The binder covers a surface where a helix runs beside an exposed strand, offering a mix of nonpolar side chains, charged groups and open backbone. This surface belongs to a DUF2325 domain-containing protein from Nitrospinota, and the binder is a nanobody.

Target sequence: MSVAIIGGLDRLKRSYERECRNRGFDARVFSQRIPNMARRMDGVNRILIFTGTVAHPMVTEAVRVAKENNIPVDRCHSSSISALKRCLSGLI

Starting nanobody: DVQLVESGGGSVQAGGSLRLSCAASGRTDSIDFMAWFRQAPGKEREFVVAIKWSSGSASYADSVKGRFTISVDNAKDTVYLQMNSLKPEDTAVYYCAAYVVDRSTNRFYDYWGLGTQVTVSS

Modelled complex:
């Protein structure tokens, strides 16, 4: 199962990936704006947004991609590892 | 759950100003942020500006920085877009969007207005 993580801190990217992997998720972390986000979402099953540490244009693009591909989008208010753990438990 | 009504569009000469409004109704307490988008004929819809509902912190597209100002009146559940120094390339239908979090599910949703036309003549 693939989860796209939108936002968060660049320095925690590997920690986000590890925490997802420990729970059987394949993580794809988008901590900065990139062109053609839709192409990078191929095969993604869930989207998780760190609403406290995200640029608004990234959220609007992620929601657009999610609607086009029927992907659920969930909020995680804080971008700490402990918050991610709680948010990932809600996805199962 | 959230309904959005834009107003304030119209025609203006280059260098002029317009003020757009977007009035939100329904479950407005669930709004995380509001945004304006625009779409010119034959072009893709593009991001213009967003404002965080709770803090008033705003993010602008580079093409409008210094010319456009967004604000929110939480008492009226309304956002305003002051557009100054308008150029012909600002001509578009302007859409208001609300990005909402359902507290019970933590699911994100978006809601859109029908748009308001802005026309800037040379």
């Amino acid at each position: 199962m693939s989860v796209a993580i939108i936002g968060g801190l660049d320095r925690l990217k590997r920690s986000y990936e590890r925490e997802c992997r420990n729970r059987g998720f394949d993580a794809r972390v988008f901590s900065q704006r990139i062109p053609n986000m839709a192409r990078r979402m191929d095969g993604v099953n869930r989207i998780l947004i760190f609403t406290g540490t995200v640029a608004h244009p990234m959220v609007t693009e992620a929601v657009r991609v999610a609607k086009e591909n029927n992907i659920p989008v969930d909020r995680c208010h804080s971008s700490s590892i402990s918050a991610l753990k709680r948010c990932l438990s809600g996805l199962i | 759950d959230v309904q959005l009504v834009e107003s304030g569009g119209g025609s203006v000469q280059a260098g002029g100003s317009l003020r757009l409004s977007c009035a939100a109704s329904g479950r407005t307490d669930s709004i995380d942020f509001m945004a304006w988008f625009r779409q010119a004929p034959g072009k893709e819809r593009e991001f213009v500006v967003a404002i965080k509902w709770s803090s008033g912190s705003a993010s602008y597209a580079d093409s409008v920085k210094g010319r456009f100002t967004i604000s929110v009146d939480n008492a009226k559940d309304t956002v305003y877009l002051q557009m100054n120094s308008l150029k012909p390339e600002d001509t578009a239908v302007y859409y208001c969007a609300a990005y909402v979090v359902d507290r019970s599910t933590n699911r994100f949703y978006d809601y859109w207005g029908l748009g308001t036309q802005v026309t800037v003549s040379s």

All structures and binding changes here come from computer predictions, not measurements. Numbering is sequential along each chain, with no antibody scheme. Each design is made from, and compared with, the best so far, called the template.

What happens on changing the nanobody's phenylalanine 108 to asparagine and aspartate 110 to leucine? In CDR3, Phe108 lies against the target's Ile49, Thr51, Val73 and Arg75, with a backbone hydrogen bond to Val73. Asp110 touches target Val63 and forms a salt bridge with Lys67.

Prediction: This design is a much poorer predicted binder, with no reliable placement. Losing nonpolar bulk and a charge pair together may be responsible.

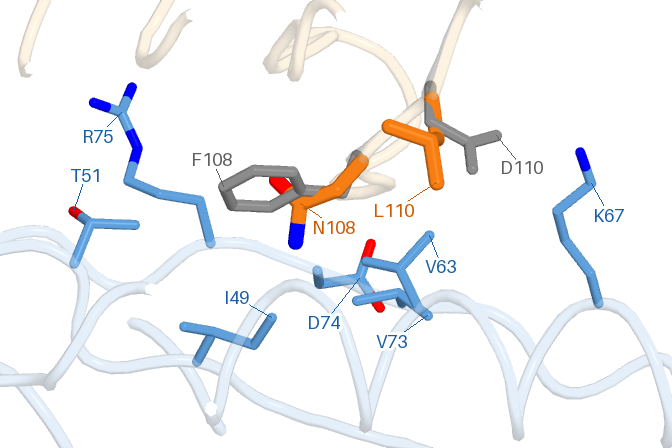
Phenylalanine 108 to asparagine and aspartate 110 to leucine on the template's pose, near Val73 and Lys67, with old side chains gray, new ones orange and target residues blue. Only one of the repeated predictions is pictured each time, with dashes for its possible hydrogen bonds; the discussion ignores those that don't recur across predictions.

How about isoleucine 51 to leucine with tyrosine 99 to isoleucine? Ile51 in CDR2 grazes target His56, while Tyr99 in CDR3 rests on the helix at Thr60 and Val63.

Prediction: The pair is expected to reduce affinity sharply, and the pose becomes uncertain. Branched isoleucine may cover the helix less well than a flat ring.

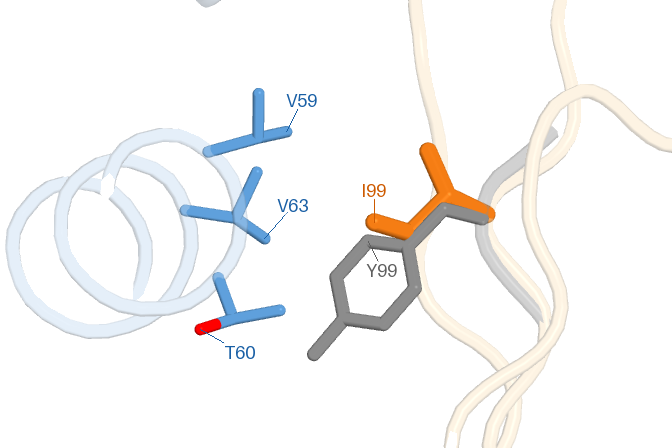
Tyrosine 99 to isoleucine on the template's pose, beside Thr60 and Val63.

What follows from tyrosine 99 to aspartate and valine 101 to methionine? Tyr99 covers target Thr60 and Val63, and Val101, also in CDR3, leans on Arg75.

Prediction: The predicted effect is strongly negative, leaving no dependable complex. A short, charged side chain probably suits this largely nonpolar patch badly, though methionine may contribute.

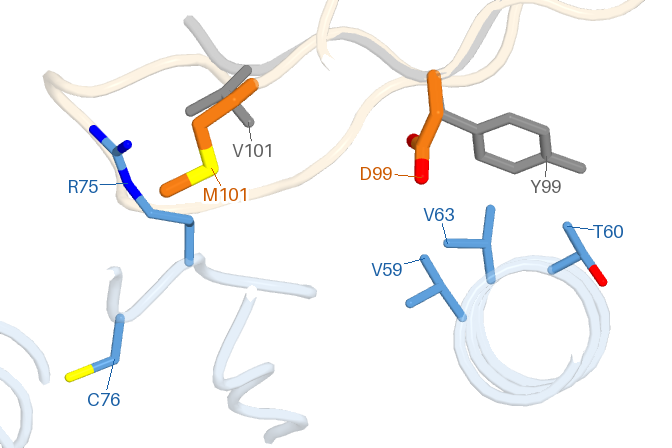
Tyrosine 99 to aspartate and valine 101 to methionine on the template's pose, near Thr60, Val63 and Arg75.

What do phenylalanine 33 to leucine and arginine 107 to tyrosine bring? Phe33 in CDR1 contacts target His56, Val59 and Thr60. Arg107 in CDR3 lies along Pro72 and Val73 and pairs with Asp74, close to the similarly charged Arg46.

Prediction: This combination is predicted to impair binding. The nanobody docks differently, with Leu33 on target Ser89 and Ile92, and Tyr107 on Ser82. Weakening its hold on both helix and strand may explain the move.

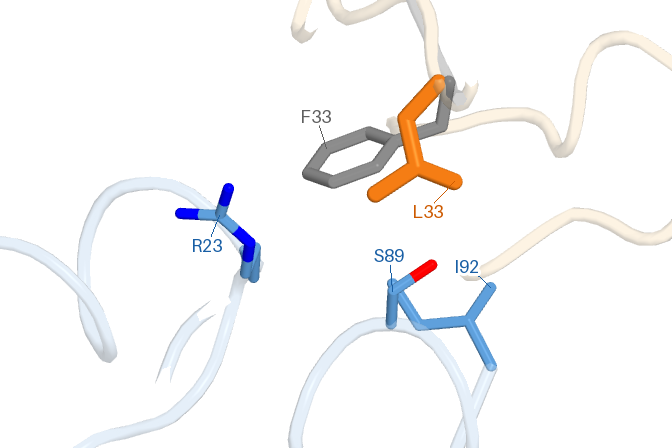
Phenylalanine 33 to leucine, with the old binder overlaid on the new pose, near Ser89 and Ile92.

How do serine 59 to threonine and valine 101 to glutamine fare? Ser59 in CDR2 hydrogen-bonds to target His56, and Val101 sits against Arg75.

Prediction: Affinity is expected to fall steeply, and no trustworthy pose emerges. Threonine keeps the hydroxyl, but its methyl could crowd the histidine, while glutamine replaces a compact nonpolar contact. Either could be the cause.

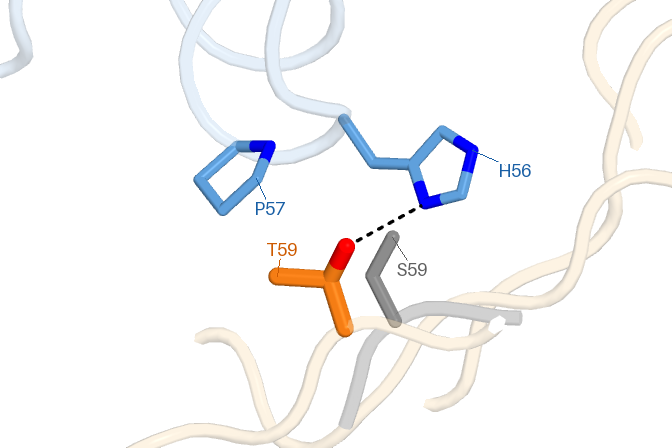
Serine 59 to threonine, beside His56 and Pro57.

What does phenylalanine 108 to asparagine do alone? The original ring nestles among target Ile49, Thr51, Val73 and Arg75.

Prediction: This single mutation makes a far poorer predicted binder, without a credible pose. Asparagine can still offer a backbone hydrogen bond, so the likely problem is a small polar side chain in nonpolar surroundings.

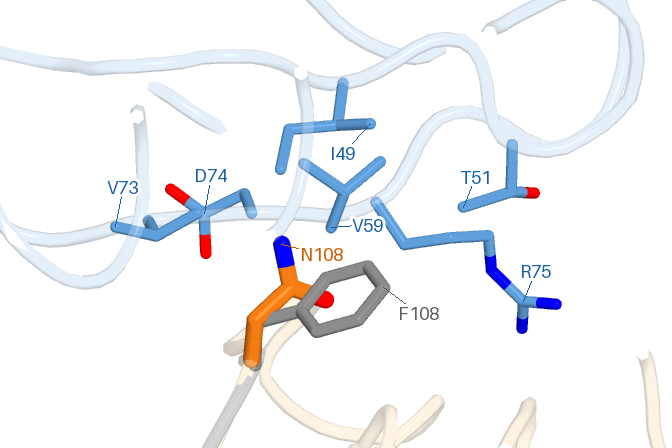
Phenylalanine 108 to asparagine on the template's pose, among Ile49, Thr51, Val73 and Arg75.

What about tyrosine 99 to glutamate with aspartate 110 to glutamine? Both original residues touch target Val63, with Tyr99 also meeting Thr60 and Asp110 pairing with Lys67.

Prediction: These mutations are predicted to impair binding severely, and placement is unresolved. Plausibly, charge is being added where the helix favors a ring and removed where it favors an acid.

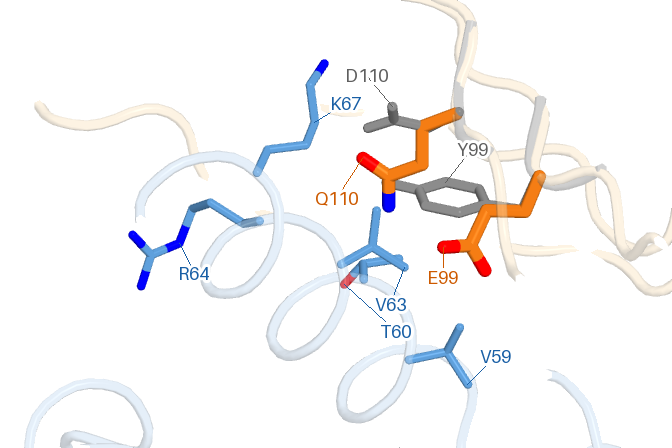
Aspartate 110 to glutamine and tyrosine 99 to glutamate on the template's pose, near Thr60, Val63 and Lys67.

Where do lysine 52 to arginine and arginine 107 to histidine lead? Lys52 in CDR2 only brushes target Thr51 and His56, while Arg107 contacts Pro72, Val73 and Asp74.

Prediction: The predicted effect is heavily negative, with the docking in doubt. Histidine, shorter and mostly neutral, probably cannot keep the Asp74 salt bridge, and the bulkier Arg52 may also interfere.

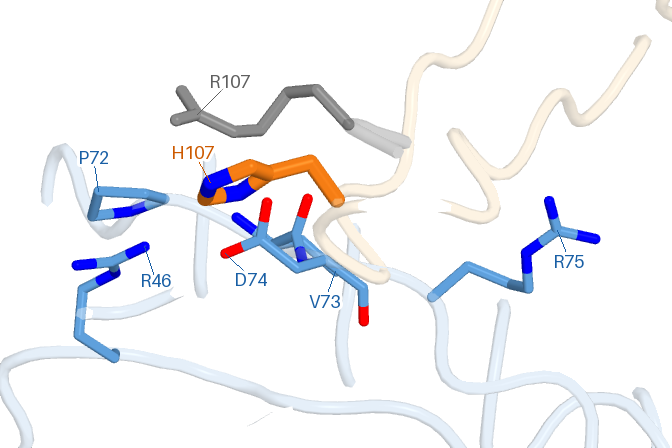
Arginine 107 to histidine on the template's pose, near Arg46, Pro72 and Asp74.

What comes of tyrosine 99 to proline and arginine 107 to glutamate? Tyr99 lies on target Thr60 and Val63, and Arg107 pairs with Asp74 near Arg46.

Prediction: A large drop in affinity is expected, and the complex cannot be placed with confidence. Glutamate might suit Arg46 but would repel Asp74, and proline both removes the ring and constrains the backbone.

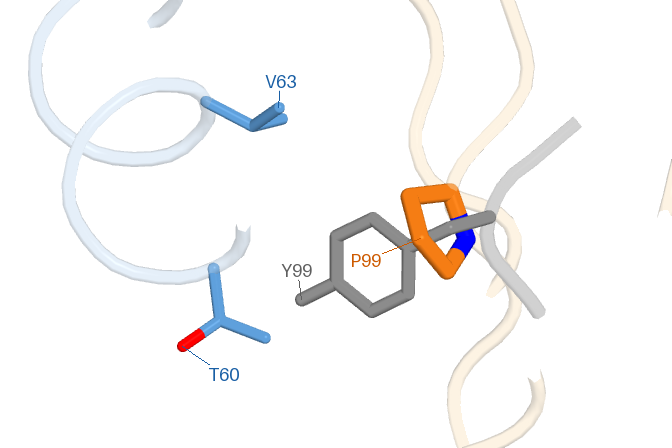
Tyrosine 99 to proline on the template's pose, beside Thr60 and Val63.

What if the mutations are phenylalanine 108 to leucine and aspartate 110 to alanine? Phe108 sits by target Ile49 and Val73, and Asp110 bridges to Lys67.

Prediction: Predicted binding is greatly impaired, with no settled pose. Leucine stays nonpolar whereas alanine abandons the salt bridge, which casts suspicion on position 110 without proving it.

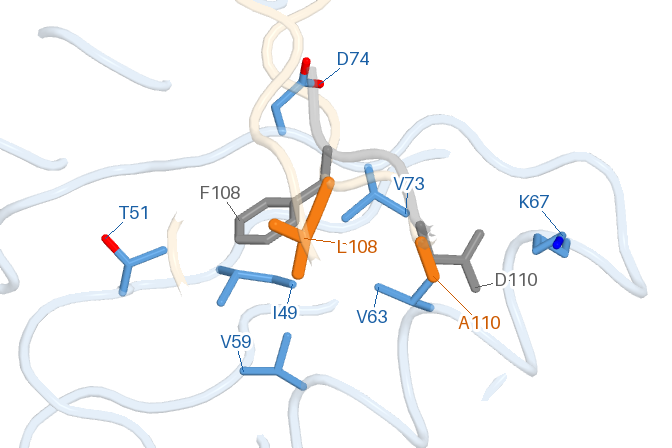
Phenylalanine 108 to leucine and aspartate 110 to alanine on the template's pose, near Ile49, Val73 and Lys67.

How does phenylalanine 108 to asparagine behave with aspartate 110 to asparagine? The old residues engage the target around Val73 and Lys67, respectively.

Prediction: The result is a much poorer predicted binder whose position is unclear. Asn110 keeps aspartate's shape without its charge, but Asn108 is damaging enough alone to mask that difference.

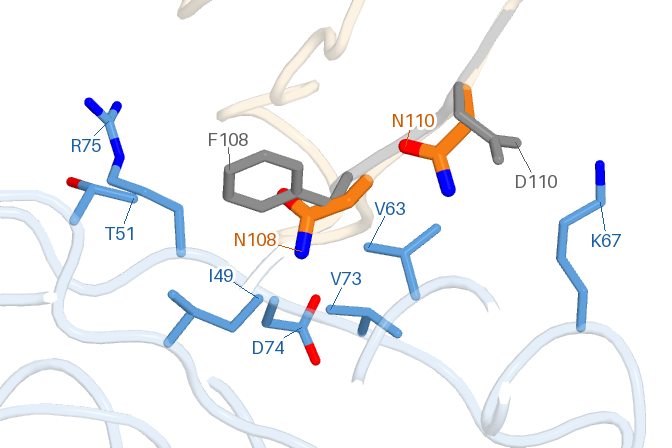
Phenylalanine 108 and aspartate 110, each changed to asparagine, on the template's pose near Val73 and Lys67.

What is the effect of tyrosine 99 to asparagine by itself? The tyrosine spans target Thr60 and Val63.

Prediction: The mutation is expected to reduce affinity, and it leaves the pose unreliable. With nothing else changed, this suggests that the broad ring matters, in keeping with every other replacement here.

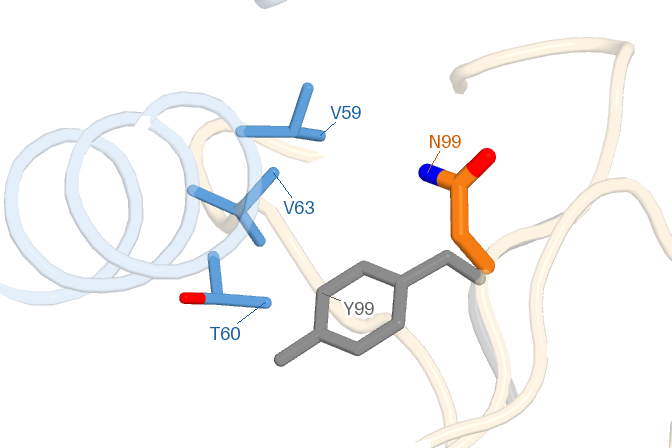
Tyrosine 99 to asparagine on the template's pose, near Val59, Thr60 and Val63.

What results from lysine 52 to glycine and arginine 103 to glutamate? Lys52 skims target Thr51 and His56, and Arg103 in CDR3 has no consistent target contact.

Prediction: This design is a better predicted binder and becomes the template. Glu103 forms a salt bridge with target Arg75, while Gly52 remains in faint contact with His56. Replacing a positive charge with a negative one near Arg75 plausibly helps, though removing the lysine may too.

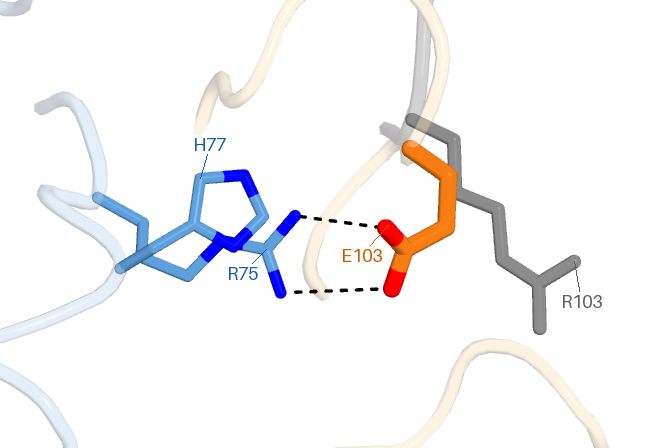
Arginine 103 to glutamate, near Arg75 and His77.

What about aspartate 32 to glutamate with phenylalanine 108 to leucine? Asp32 in CDR1 makes no lasting contact, while Phe108 touches target Ile49, Thr51, Val73, Asp74 and Arg75.

Prediction: The pair is predicted to improve binding, and both mutations join the template. Glu32 forms a salt bridge with target Arg75, probably thanks to its extra length. Leu108 contacts Val63 and Val73 and keeps the backbone hydrogen bond, so a ring appears dispensable here.

Elsewhere, the nanobody's Ser59 gains packing against His56 and its Arg107 against Pro72, while Glu103 loses its salt bridge and Asn106 a hydrogen bond to Arg75. Leu108 accompanied a predicted loss when paired with Ala110, which again points toward keeping Asp110, although the template has since changed.

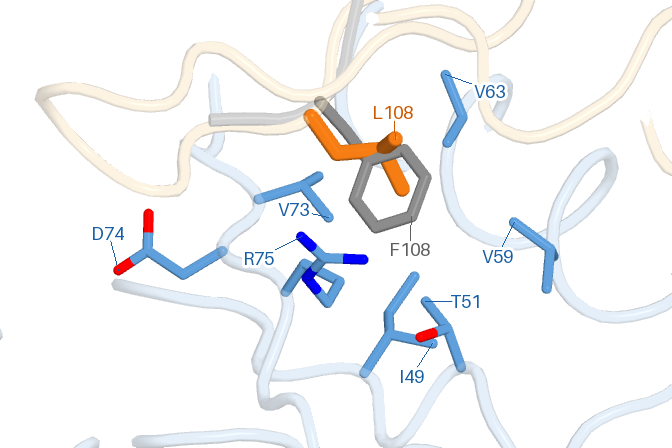
Phenylalanine 108 to leucine, near Ile49, Val63, Val73 and Arg75.

What does aspartate 29 to tyrosine do? Asp29 in CDR1 has no regular contact with the target.

Prediction: It is expected to enhance affinity and is carried forward. Tyr29 makes no regular contact either, so direct interactions do not explain the gain. Elsewhere, Glu32 settles against target Arg75, Glu103 regains its salt bridge there, and Arg107 contacts Val73, while Leu108 leaves Val63. An indirect effect on the loops is possible.

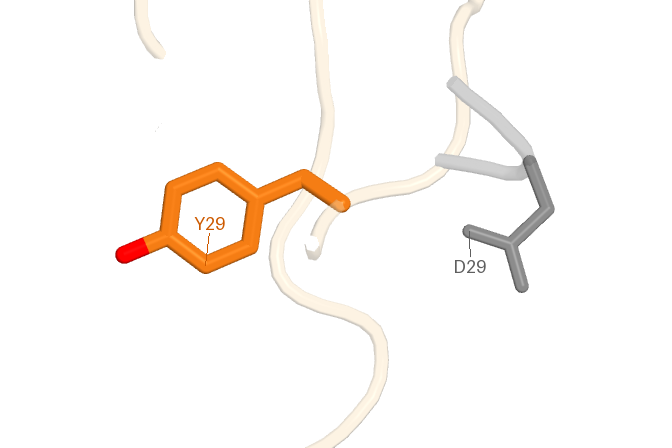
Aspartate 29 to tyrosine, with the old binder overlaid on the new pose and no target residue close enough to draw.

And what about serine 57 to alanine? Ser57 in CDR2 only grazes target His56.

Prediction: Predicted binding is essentially unchanged, so the template stays. Ala57 grazes His56 too, suggesting that the hydroxyl contributes little.

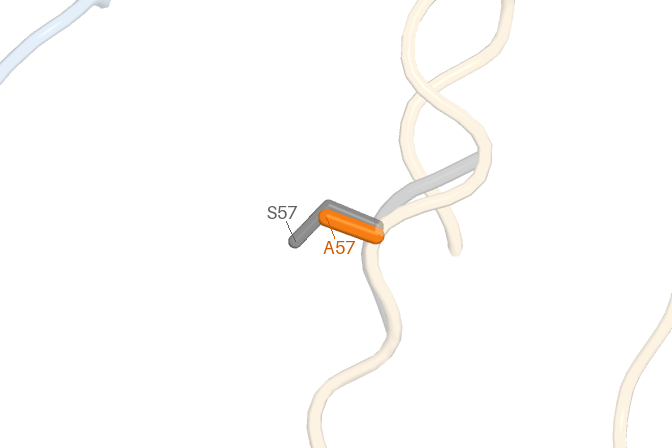
Serine 57 to alanine, with no target residue close enough to draw.

The best design overall carries Tyr29, Glu32, Gly52, Glu103 and Leu108. It is a far better predicted binder than the starting nanobody, with a confidently modelled interface.

Final nanobody: DVQLVESGGGSVQAGGSLRLSCAASGRTYSIEFMAWFRQAPGKEREFVVAIGWSSGSASYADSVKGRFTISVDNAKDTVYLQMNSLKPEDTAVYYCAAYVVDESTNRLYDYWGLGTQVTVSS

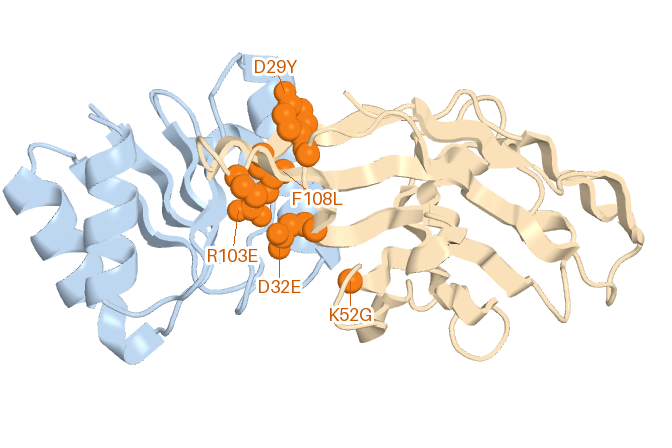
The final complex, with the target pale blue, the binder pale orange and the changed side chains as orange spheres.

The predictions favor broad coverage of the target's helix, from His56 to Val63. The nanobody supplies it with aromatic Tyr99 and Phe33, joined by framework residues Phe37 and Phe47, while small Ala50 and Ser59 meet His56. Along the strand, they favor backbone hydrogen bonds from nanobody positions 106 and 108 to target Arg75 and Val73, with a nonpolar side chain at 108, where leucine can serve.

They also favor complementary charges: the nanobody's Glu32 and Glu103 at target Arg75, its Asp110 at Lys67, and its Arg107 at Asp74. These positions change only alongside others, so their individual importance is uncertain. The clearest things to avoid are losing the ring at 99 and putting a small polar residue at 108, with more tentative warnings against removing the charge at 107 or 110.